Researcher: How does an antibody grip a helical surface where hydrophobic side chains lie among acidic and basic ones? This site on Methanoplanus kynurenine formamidase poses that problem.

The target sequence is: MAVYDVTRKVCDRLMAYPGDPAAEIYSQTTDHCMVSEISMCSHSGTHIDAPRHYLPKGCSVDMIDPFRLIGPVVVVDSGVKCGEIAAECFLSELRNENCKRLLIKTGFSYEDKFREDYPYLSEGAARMIADAGLLSFGIDTPSVDPYGGSGENHRIILSENIPIIELLNLSDVKSGSYFMYALPLRLNGLDGSPARVILTDPEDELL

The starting Fv is: VH: DVQLQESGPGLVKPSQSLSLTCTVTGYSITSIHRSNWIRQFPGNKLEWMGYINSDGNTNYNPSLKSRISITRDTSKNQFFLQLNSVTTEDTATYYCAIQIKLYPYWGQGTLVTVSA VL: DIVLTQSPTIMSVSPGEKVTLTCSASSSVDSSQLYWYQQKPGSSPKVWIYSASKRESGVPARFSGSGSGTSYSLTISSMEAEDAASYFCLQSYVFPRTFGGGTKLELK

Here is the predicted structure of the unmutated complex.
Amino acid sequence: MAVYDVTRKVCDRLMAYPGDPAAEIYSQTTDHCMVSEISMCSHSGTHIDAPRHYLPKGCSVDMIDPFRLIGPVVVVDSGVKCGEIAAECFLSELRNENCKRLLIKTGFSYEDKFREDYPYLSEGAARMIADAGLLSFGIDTPSVDPYGGSGENHRIILSENIPIIELLNLSDVKSGSYFMYALPLRLNGLDGSPARVILTDPEDELL
Amino acid sequence: DVQLQESGPGLVKPSQSLSLTCTVTGYSITSIHRSNWIRQFPGNKLEWMGYINSDGNTNYNPSLKSRISITRDTSKNQFFLQLNSVTTEDTATYYCAIQIKLYPYWGQGTLVTVSA
Amino acid sequence: DIVLTQSPTIMSVSPGEKVTLTCSASSSVDSSQLYWYQQKPGSSPKVWIYSASKRESGVPARFSGSGSGTSYSLTISSMEAEDAASYFCLQSYVFPRTFGGGTKLELK
């Protein structure tokens, strides 16, 4: 049974979306233990967007049904290195009744620095995701929206109560079916959370 | 297999309300992403009227927004259309349609005539 | 609202002839959200082409769709009697979803 940790490390080299606070870690040692103070954006590293991120009355991250974030998932390698990801890239998966959770791999999985030309969803792709009624959607880029855009793809997807997972590291993952655990912190009332995301082999029996 | 059946009065008087039921068999409506009403006028023009989604939230055609209500009863596996203050221009064949993923399934349609 | 204009409204075609139906949008539609429906008398509409160019299951290979932006077409390479029907385009790009006015295709 293979286990893929598709979570970016939180450290001083963690990329930050321009304008967001950087992660800061202060460690101290006392007589008996080590304790660290962590300061980071709710959307730092691999993280989950709740509807509240773009919708003032939307569901907060602590209220997302865990069923949306735990279960069978399909990974599609788009092969896109920059620019728009068109709906055609994963249309067959969106039409497949058994594909309820979808992750998109791009060339960005191999990158550890922010760049403005990261791959992003076309508006048509975002609408197709919303139209398919996925339980959750994820991508390895900083955002589903183009850099400098108005956030329309977030609003389209989040308006259907579909949480968005961003900044995955799918470099070691091939297209196929897996079982996902995408676990946010239970941050009361917030718009998103850093998350640990794990993929395992598909579980198709006795659970 | 999935089947949809529209039911309701075939004749409605002007200024009254049109009420239709869609009964779904072969699939639970709580698992359906969007449950739609579409109508087809004499002359074959089609109009999307609106939907109710799996969360119970609605989205209506702005042309109808003050007159339309779409609801559901999950225990009966049914969803409903109410169109208020009808006129003869609301005479049409009314279809229910459900969307499982991206696949639409349509009912057979029911003609509703609005006349005095 | 995006208005879809279909032409011609009625078309009579001999068996074996090539048929091209058009759908013009009042503003740009992402091709992934453009559909064609077929409707025979007494039946409900059926999805025939999805994502502008992809045939639904069971649709004969003589049907093809093309286009982007504001201009889309449905082509039948060789007309068969069973193809006589009404054809509608639909956009699902923005709400409200809108249909074209339809083209009635008749066998000559």

Modeller: It has to cover the nonpolar parts while accommodating the charges. Every structure and outcome here is a prediction, with no binding measurements behind it. Numbering runs sequentially along each chain, and each candidate is compared with the parent sequence, the best design so far.

Researcher: Take heavy-chain I100S and L102F, in CDR-H3. Ile100 grazes target Glu97, while Leu102 nestles among target Leu94, Arg95, Met128, Asp131 and Ala132.

Modeller: The pair is strongly disfavored by the calculation, and no reliable binding geometry emerges. Phenylalanine may be too bulky for that niche, though the serine could also be responsible.

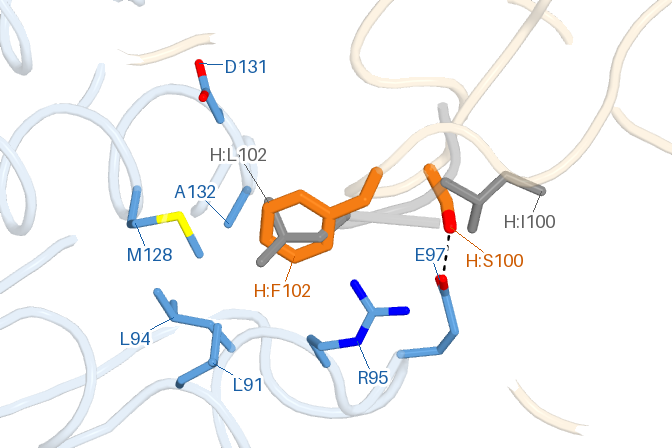
Heavy-chain L102F and I100S near target Leu94, Arg95, Glu97 and Met128, with old side chains gray, new ones orange and target residues blue. The close-ups each come from a single predicted structure, whose polar contacts are dashed; some don't hold up in repeat predictions, and the text doesn't count them.

Researcher: What about heavy-chain N57I with light-chain Q33M? Asn57 has no lasting contact, and Gln33, in CDR-L1, hydrogen-bonds to the backbone of target Gly124.

Modeller: The calculation favors this candidate, which becomes the parent sequence. Ile57 finds no steady partner, but Met33 lies against target Arg127 and Met128. A flexible nonpolar chain plausibly suits that surface, although neither mutation is tested alone.

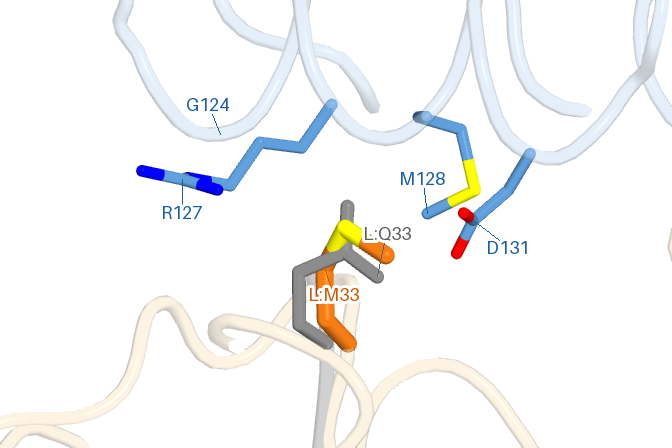
Light-chain Q33M beside target Gly124, Arg127 and Met128.

Researcher: Suppose heavy-chain Q99K, I100R and K101R join light-chain Y93L. Gln99 bonds to the target's Asp131 backbone, Ile100 touches its Glu97, and Lys101 bonds to its Leu94, Asn96 and Cys99 backbones. Tyr93 covers target Glu123, Gly124 and Arg127.

Modeller: That combination is disfavored. Arg100 gains a salt bridge to target Glu97, but Lys99 loses its contact, and Arg101 keeps only the Cys99 bond while approaching target Lys100. Leu93 covers less surface. Lost backbone bonds and crowded positive charge may outweigh the bridge.

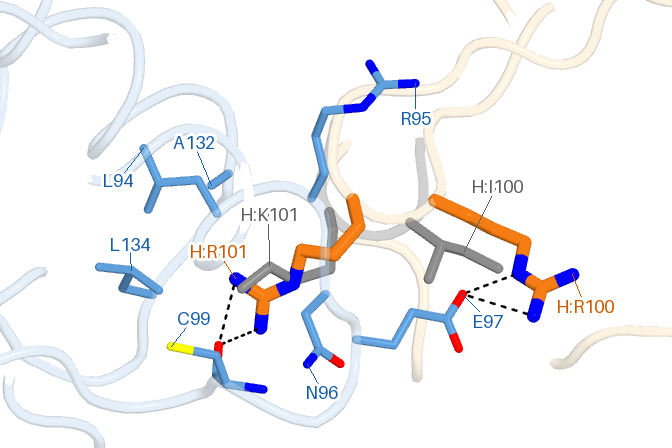
Heavy-chain K101R and I100R near target Leu94, Asn96, Glu97 and Cys99.

Researcher: And light-chain Y93L with D30E instead? Tyr93 sits as before, and Asp30 touches target Gly124, close to the like-charged Glu88.

Modeller: This pair is favored by the calculation, and both mutations carry forward. Glu30 hydrogen-bonds to target Ser122 and the backbones of Glu123 and Gly124, so its extra reach probably finds better partners. Leu93 retains contact with target Glu123 and a backbone bond to Arg127.

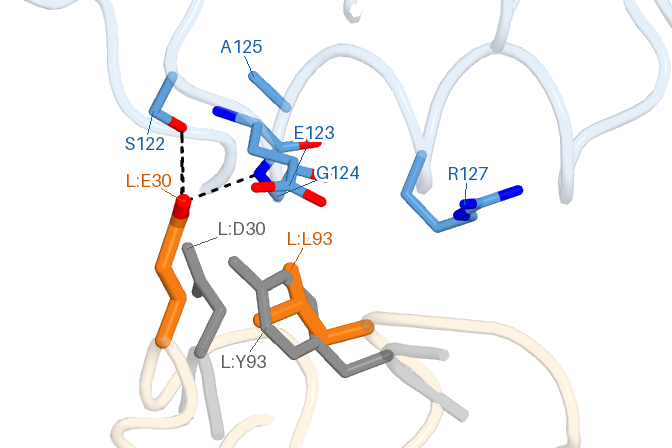
Light-chain D30E and Y93L by target Ser122, Glu123, Gly124 and Arg127.

Researcher: How do heavy-chain R34N and I100Y fare? Arg34, in CDR-H1, forms salt bridges with target Asp131 and Glu160, and Ile100 skims target Glu97.

Modeller: The calculation is essentially indifferent, so the parent sequence stays. Asn34 hardly reaches either acid, and Tyr100 has no stable contact. Those bridges may add little, perhaps because pairing charges means stripping away their water.

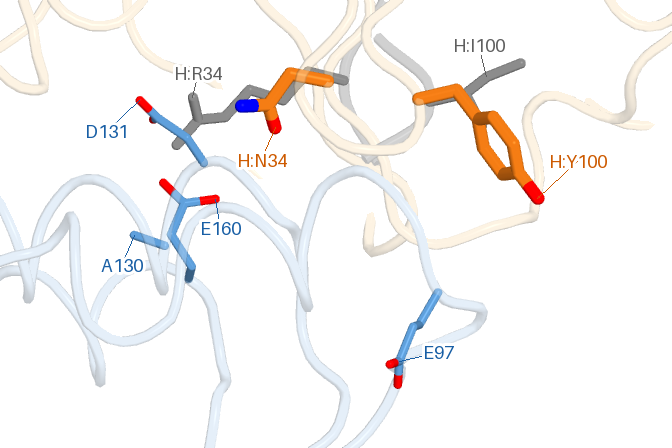
Heavy-chain R34N and I100Y with target Glu97, Asp131 and Glu160.

Researcher: Consider heavy-chain Y27N and Y103R with light-chain S32R and Y50F. Tyr27 bonds to target Glu97, Tyr103 rests on target Arg95, Ser32 brushes target Ala87, Glu88 and Met128, and Tyr50 covers target Leu91 and Arg95.

Modeller: They are heavily disfavored. Arg32 pairs with target Glu88 and Phe50 preserves the packing, but Asn27 loses its bond and Arg103 sits near target Arg95. Repulsion between those arginines is a plausible contributor.

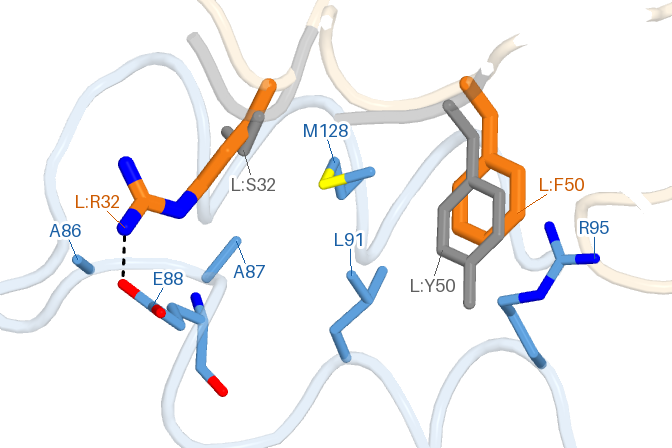
Light-chain S32R and Y50F near target Glu88, Leu91, Arg95 and Met128.

Researcher: What happens with heavy-chain Q99H and light-chain L93Y? Gln99 bonds to the target's Asp131 backbone, and Leu93 contacts its Glu123 and Arg127.

Modeller: The calculation disfavors them. His99 makes no persistent contact, while Tyr93 adds packing on target Gly124. Either the missing bond or the returning ring could account for the decline.

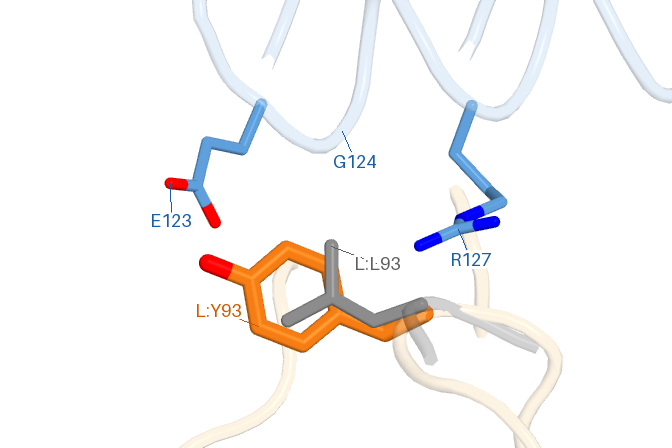
Light-chain L93Y against target Glu123, Gly124 and Arg127.

Researcher: Now take heavy-chain H33Y and I57Y with light-chain E30Y and S92D. His33 lies along target Ala130 to Gly133, and Glu30 bonds to target Ser122 through Gly124. Ile57 grazes target Ser159 and Asn161, and Ser92 grazes target Arg127 and Asp131.

Modeller: This candidate is strongly disfavored, with no dependable placement on the target. Added bulk or an acid near target Asp131 might disrupt the fit, but there are no contacts to judge by.

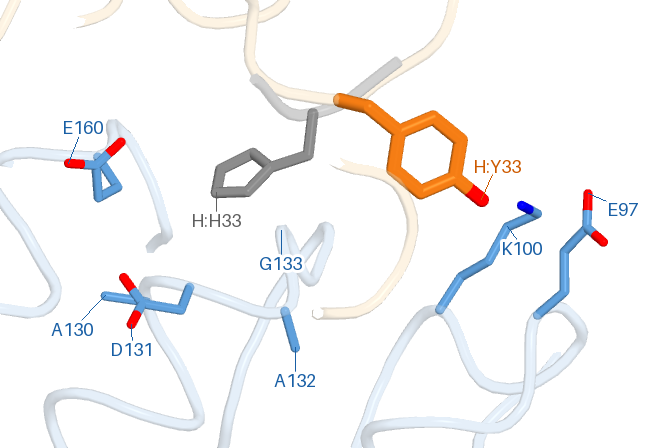
Heavy-chain H33Y near target Ala130, Asp131, Ala132 and Gly133.

Researcher: What of heavy-chain Y27F and Y103L? These tyrosines contact target Glu97 and Arg95, respectively.

Modeller: They are neither favored nor disfavored, and the parent sequence stands. Both replacements lose touch with the target, suggesting that neither tyrosine is essential.

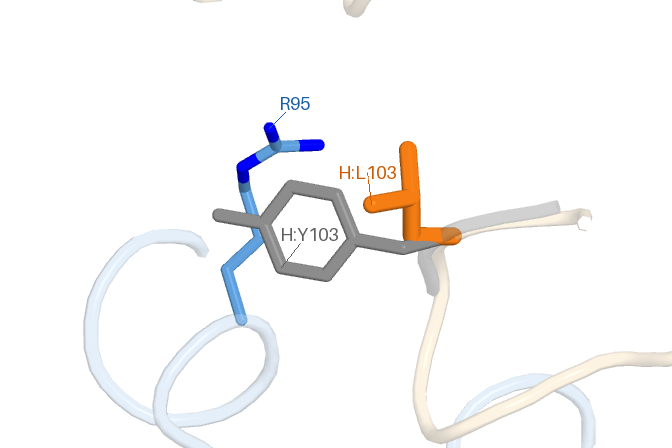
Heavy-chain Y103L beside target Arg95.

Researcher: How about light-chain L93Y with F95Y, both in CDR-L3? Leu93 touches target Glu123 and bonds through its backbone to target Arg127, on which Phe95 rests.

Modeller: Here the calculation disfavors the pair. Tyr95 gains a hydrogen bond to target Asp131, but Tyr93 loses the backbone bond, and light-chain Glu30 nears target Glu84. The larger residue at 93 may shift the fit unhelpfully.

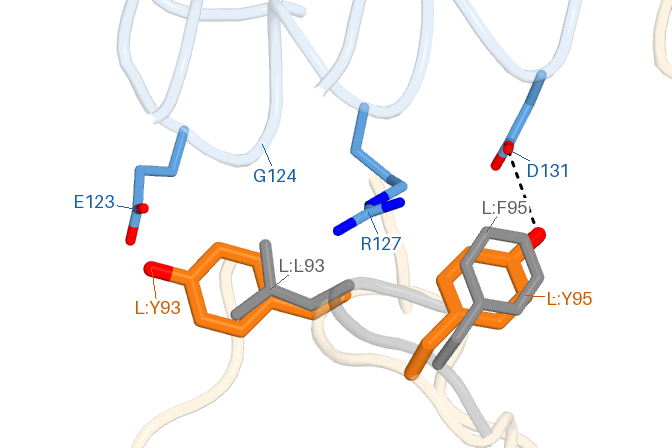
Light-chain L93Y and F95Y with target Glu123, Gly124, Arg127 and Asp131.

Researcher: Then heavy-chain R34V with light-chain S92N? Arg34 bridges target Asp131 and Glu160, while Ser92 only skims target Arg127 and Asp131.

Modeller: The result is about level, leaving the parent sequence in place. Val34 scarcely meets target Glu160, but heavy-chain His33 now bonds to it, and Asn92 bonds to target Asp131. Neighbors apparently compensate for the arginine.

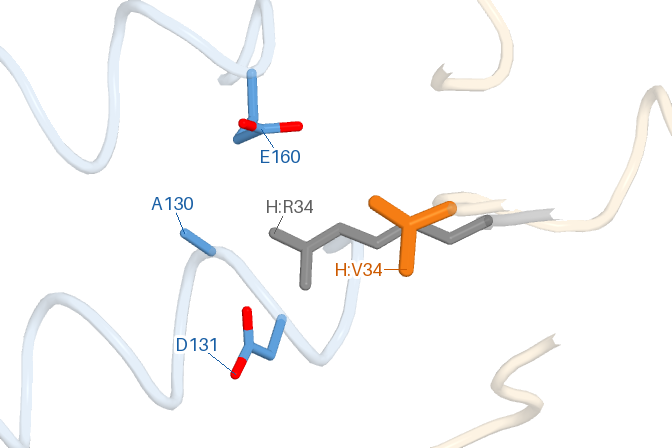
Heavy-chain R34V near target Asp131 and Glu160.

Researcher: What do light-chain Y50V and E56T do? Framework Tyr50 covers target Leu91 and Arg95, and Glu56, in CDR-L2, forms a salt bridge with that arginine.

Modeller: The calculation disfavors them by a wide margin. Val50 hardly reaches target Arg95 and Thr56 has no steady partner. Light-chain Lys54 leaves target Leu91 and approaches Arg95. Losing both the aromatic cover and the countercharge probably explains it.

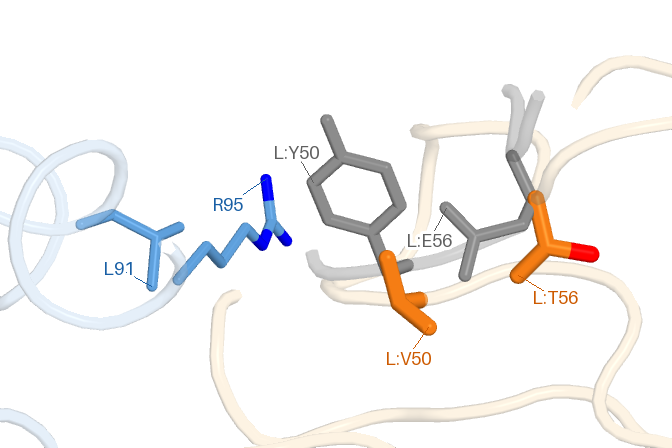
Light-chain Y50V and E56T beside target Leu91 and Arg95.

Researcher: Consider heavy-chain R34Y, Y51A and Y103D with light-chain L93F. Arg34 pairs with target Asp131 and Glu160, Tyr51 bonds to that glutamate, Tyr103 leans on target Arg95, and Leu93 contacts target Glu123 and Arg127.

Modeller: This set is disfavored, even though Tyr34 bonds to target Glu160 and Asp103 forms a salt bridge with target Arg95. Ala51 loses its contact and Phe93 loses the backbone bond, which may cancel those gains.

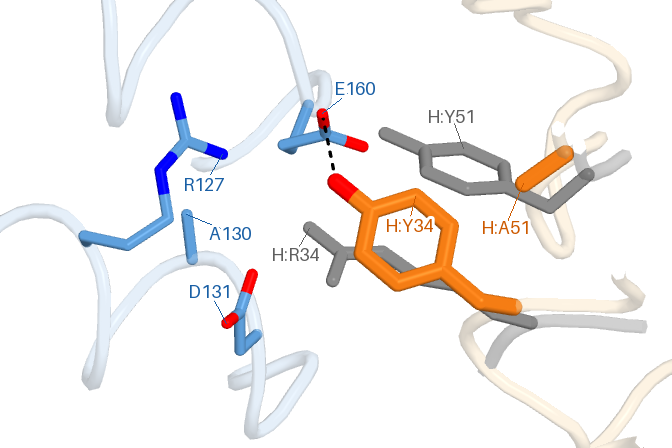
Heavy-chain R34Y and Y51A near target Asp131 and Glu160.

Researcher: And heavy-chain R34G and Y103H with light-chain S92A and F95L? Arg34 pairs with target Asp131 and Glu160, and Tyr103 rests on target Arg95. Ser92 brushes target Arg127 and Asp131, while Phe95 lies against that arginine.

Modeller: The calculation favors this candidate, making it the parent sequence. Gly34 has no steady contact, but heavy-chain Tyr51 and Ile57 now press against target Glu160. His103 both stacks against and hydrogen-bonds to target Arg95, while Ala92 and Leu95 keep similar contacts. Smaller side chains may let the surfaces settle together, despite lost bonds from heavy-chain Tyr27, Gln99 and Lys101. No single mutation can take the credit.

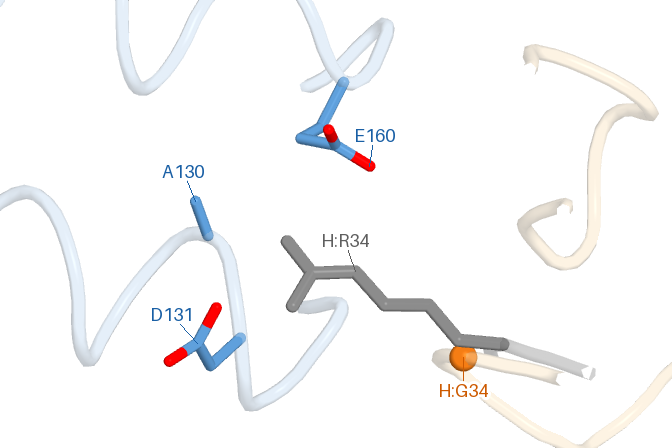
Heavy-chain R34G near target Ala130, Asp131 and Glu160.

Researcher: What about heavy-chain G34Q with light-chain K54H? Gly34 is out of contact, and Lys54 lies on target Leu91.

Modeller: The calculation shows no real preference, so neither is kept. Gln34 bonds to target Asp131 and His54 still covers Leu91. Position 34 seems to tolerate varied side chains.

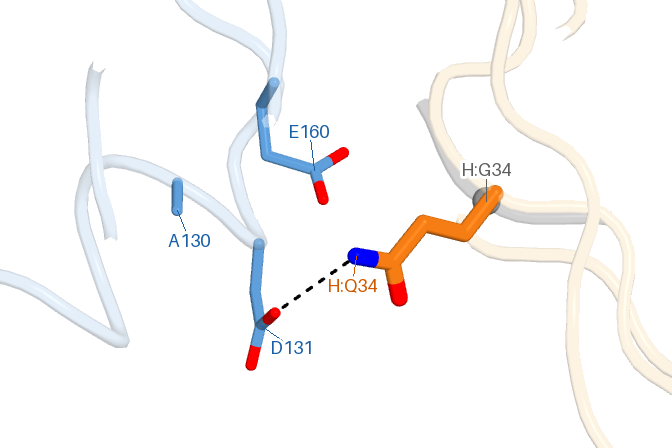
Heavy-chain G34Q near target Asp131 and Glu160.

Researcher: Which design is best overall?

Modeller: It carries heavy-chain R34G, N57I and Y103H with light-chain D30E, Q33M, S92A, Y93L and F95L. The calculation strongly favors it over the start and predicts its interface confidently.

Its sequence is: VH: DVQLQESGPGLVKPSQSLSLTCTVTGYSITSIHGSNWIRQFPGNKLEWMGYINSDGITNYNPSLKSRISITRDTSKNQFFLQLNSVTTEDTATYYCAIQIKLHPYWGQGTLVTVSA VL: DIVLTQSPTIMSVSPGEKVTLTCSASSSVESSMLYWYQQKPGSSPKVWIYSASKRESGVPARFSGSGSGTSYSLTISSMEAEDAASYFCLQALVLPRTFGGGTKLELK

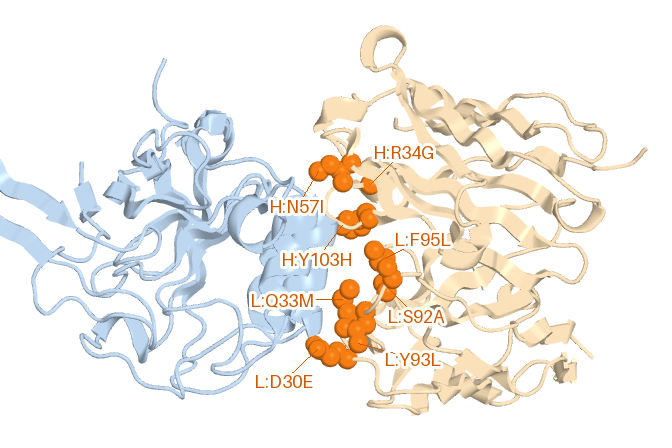
The final complex, with the target pale blue, the binder pale orange and side chains that differ from the start as orange spheres.

Researcher: So what does this target want from a binder?

Modeller: The predictions favor nonpolar packing bordered by well-placed polar groups. Heavy-chain Leu102 fills the niche by target Leu94 and Met128. Target Arg95 takes an aromatic at light-chain 50, an acid at light-chain 56 and a histidine at heavy-chain 103. Light-chain Met33, Leu93 and Leu95 cover the target's Glu123 to Met128 stretch, with light-chain Glu30 bonding at its start and Arg97 pairing with target Asp131. Heavy-chain Tyr51 and Asn53 bond to target Glu160, while heavy-chain 34 can be small.

With the caution that mutations always come in groups, the predictions argue against extra bulk at heavy-chain 33 or 102, aromatics at light-chain 93, positive charge facing target Arg95, and new salt bridges gained at the expense of existing packing or backbone bonds.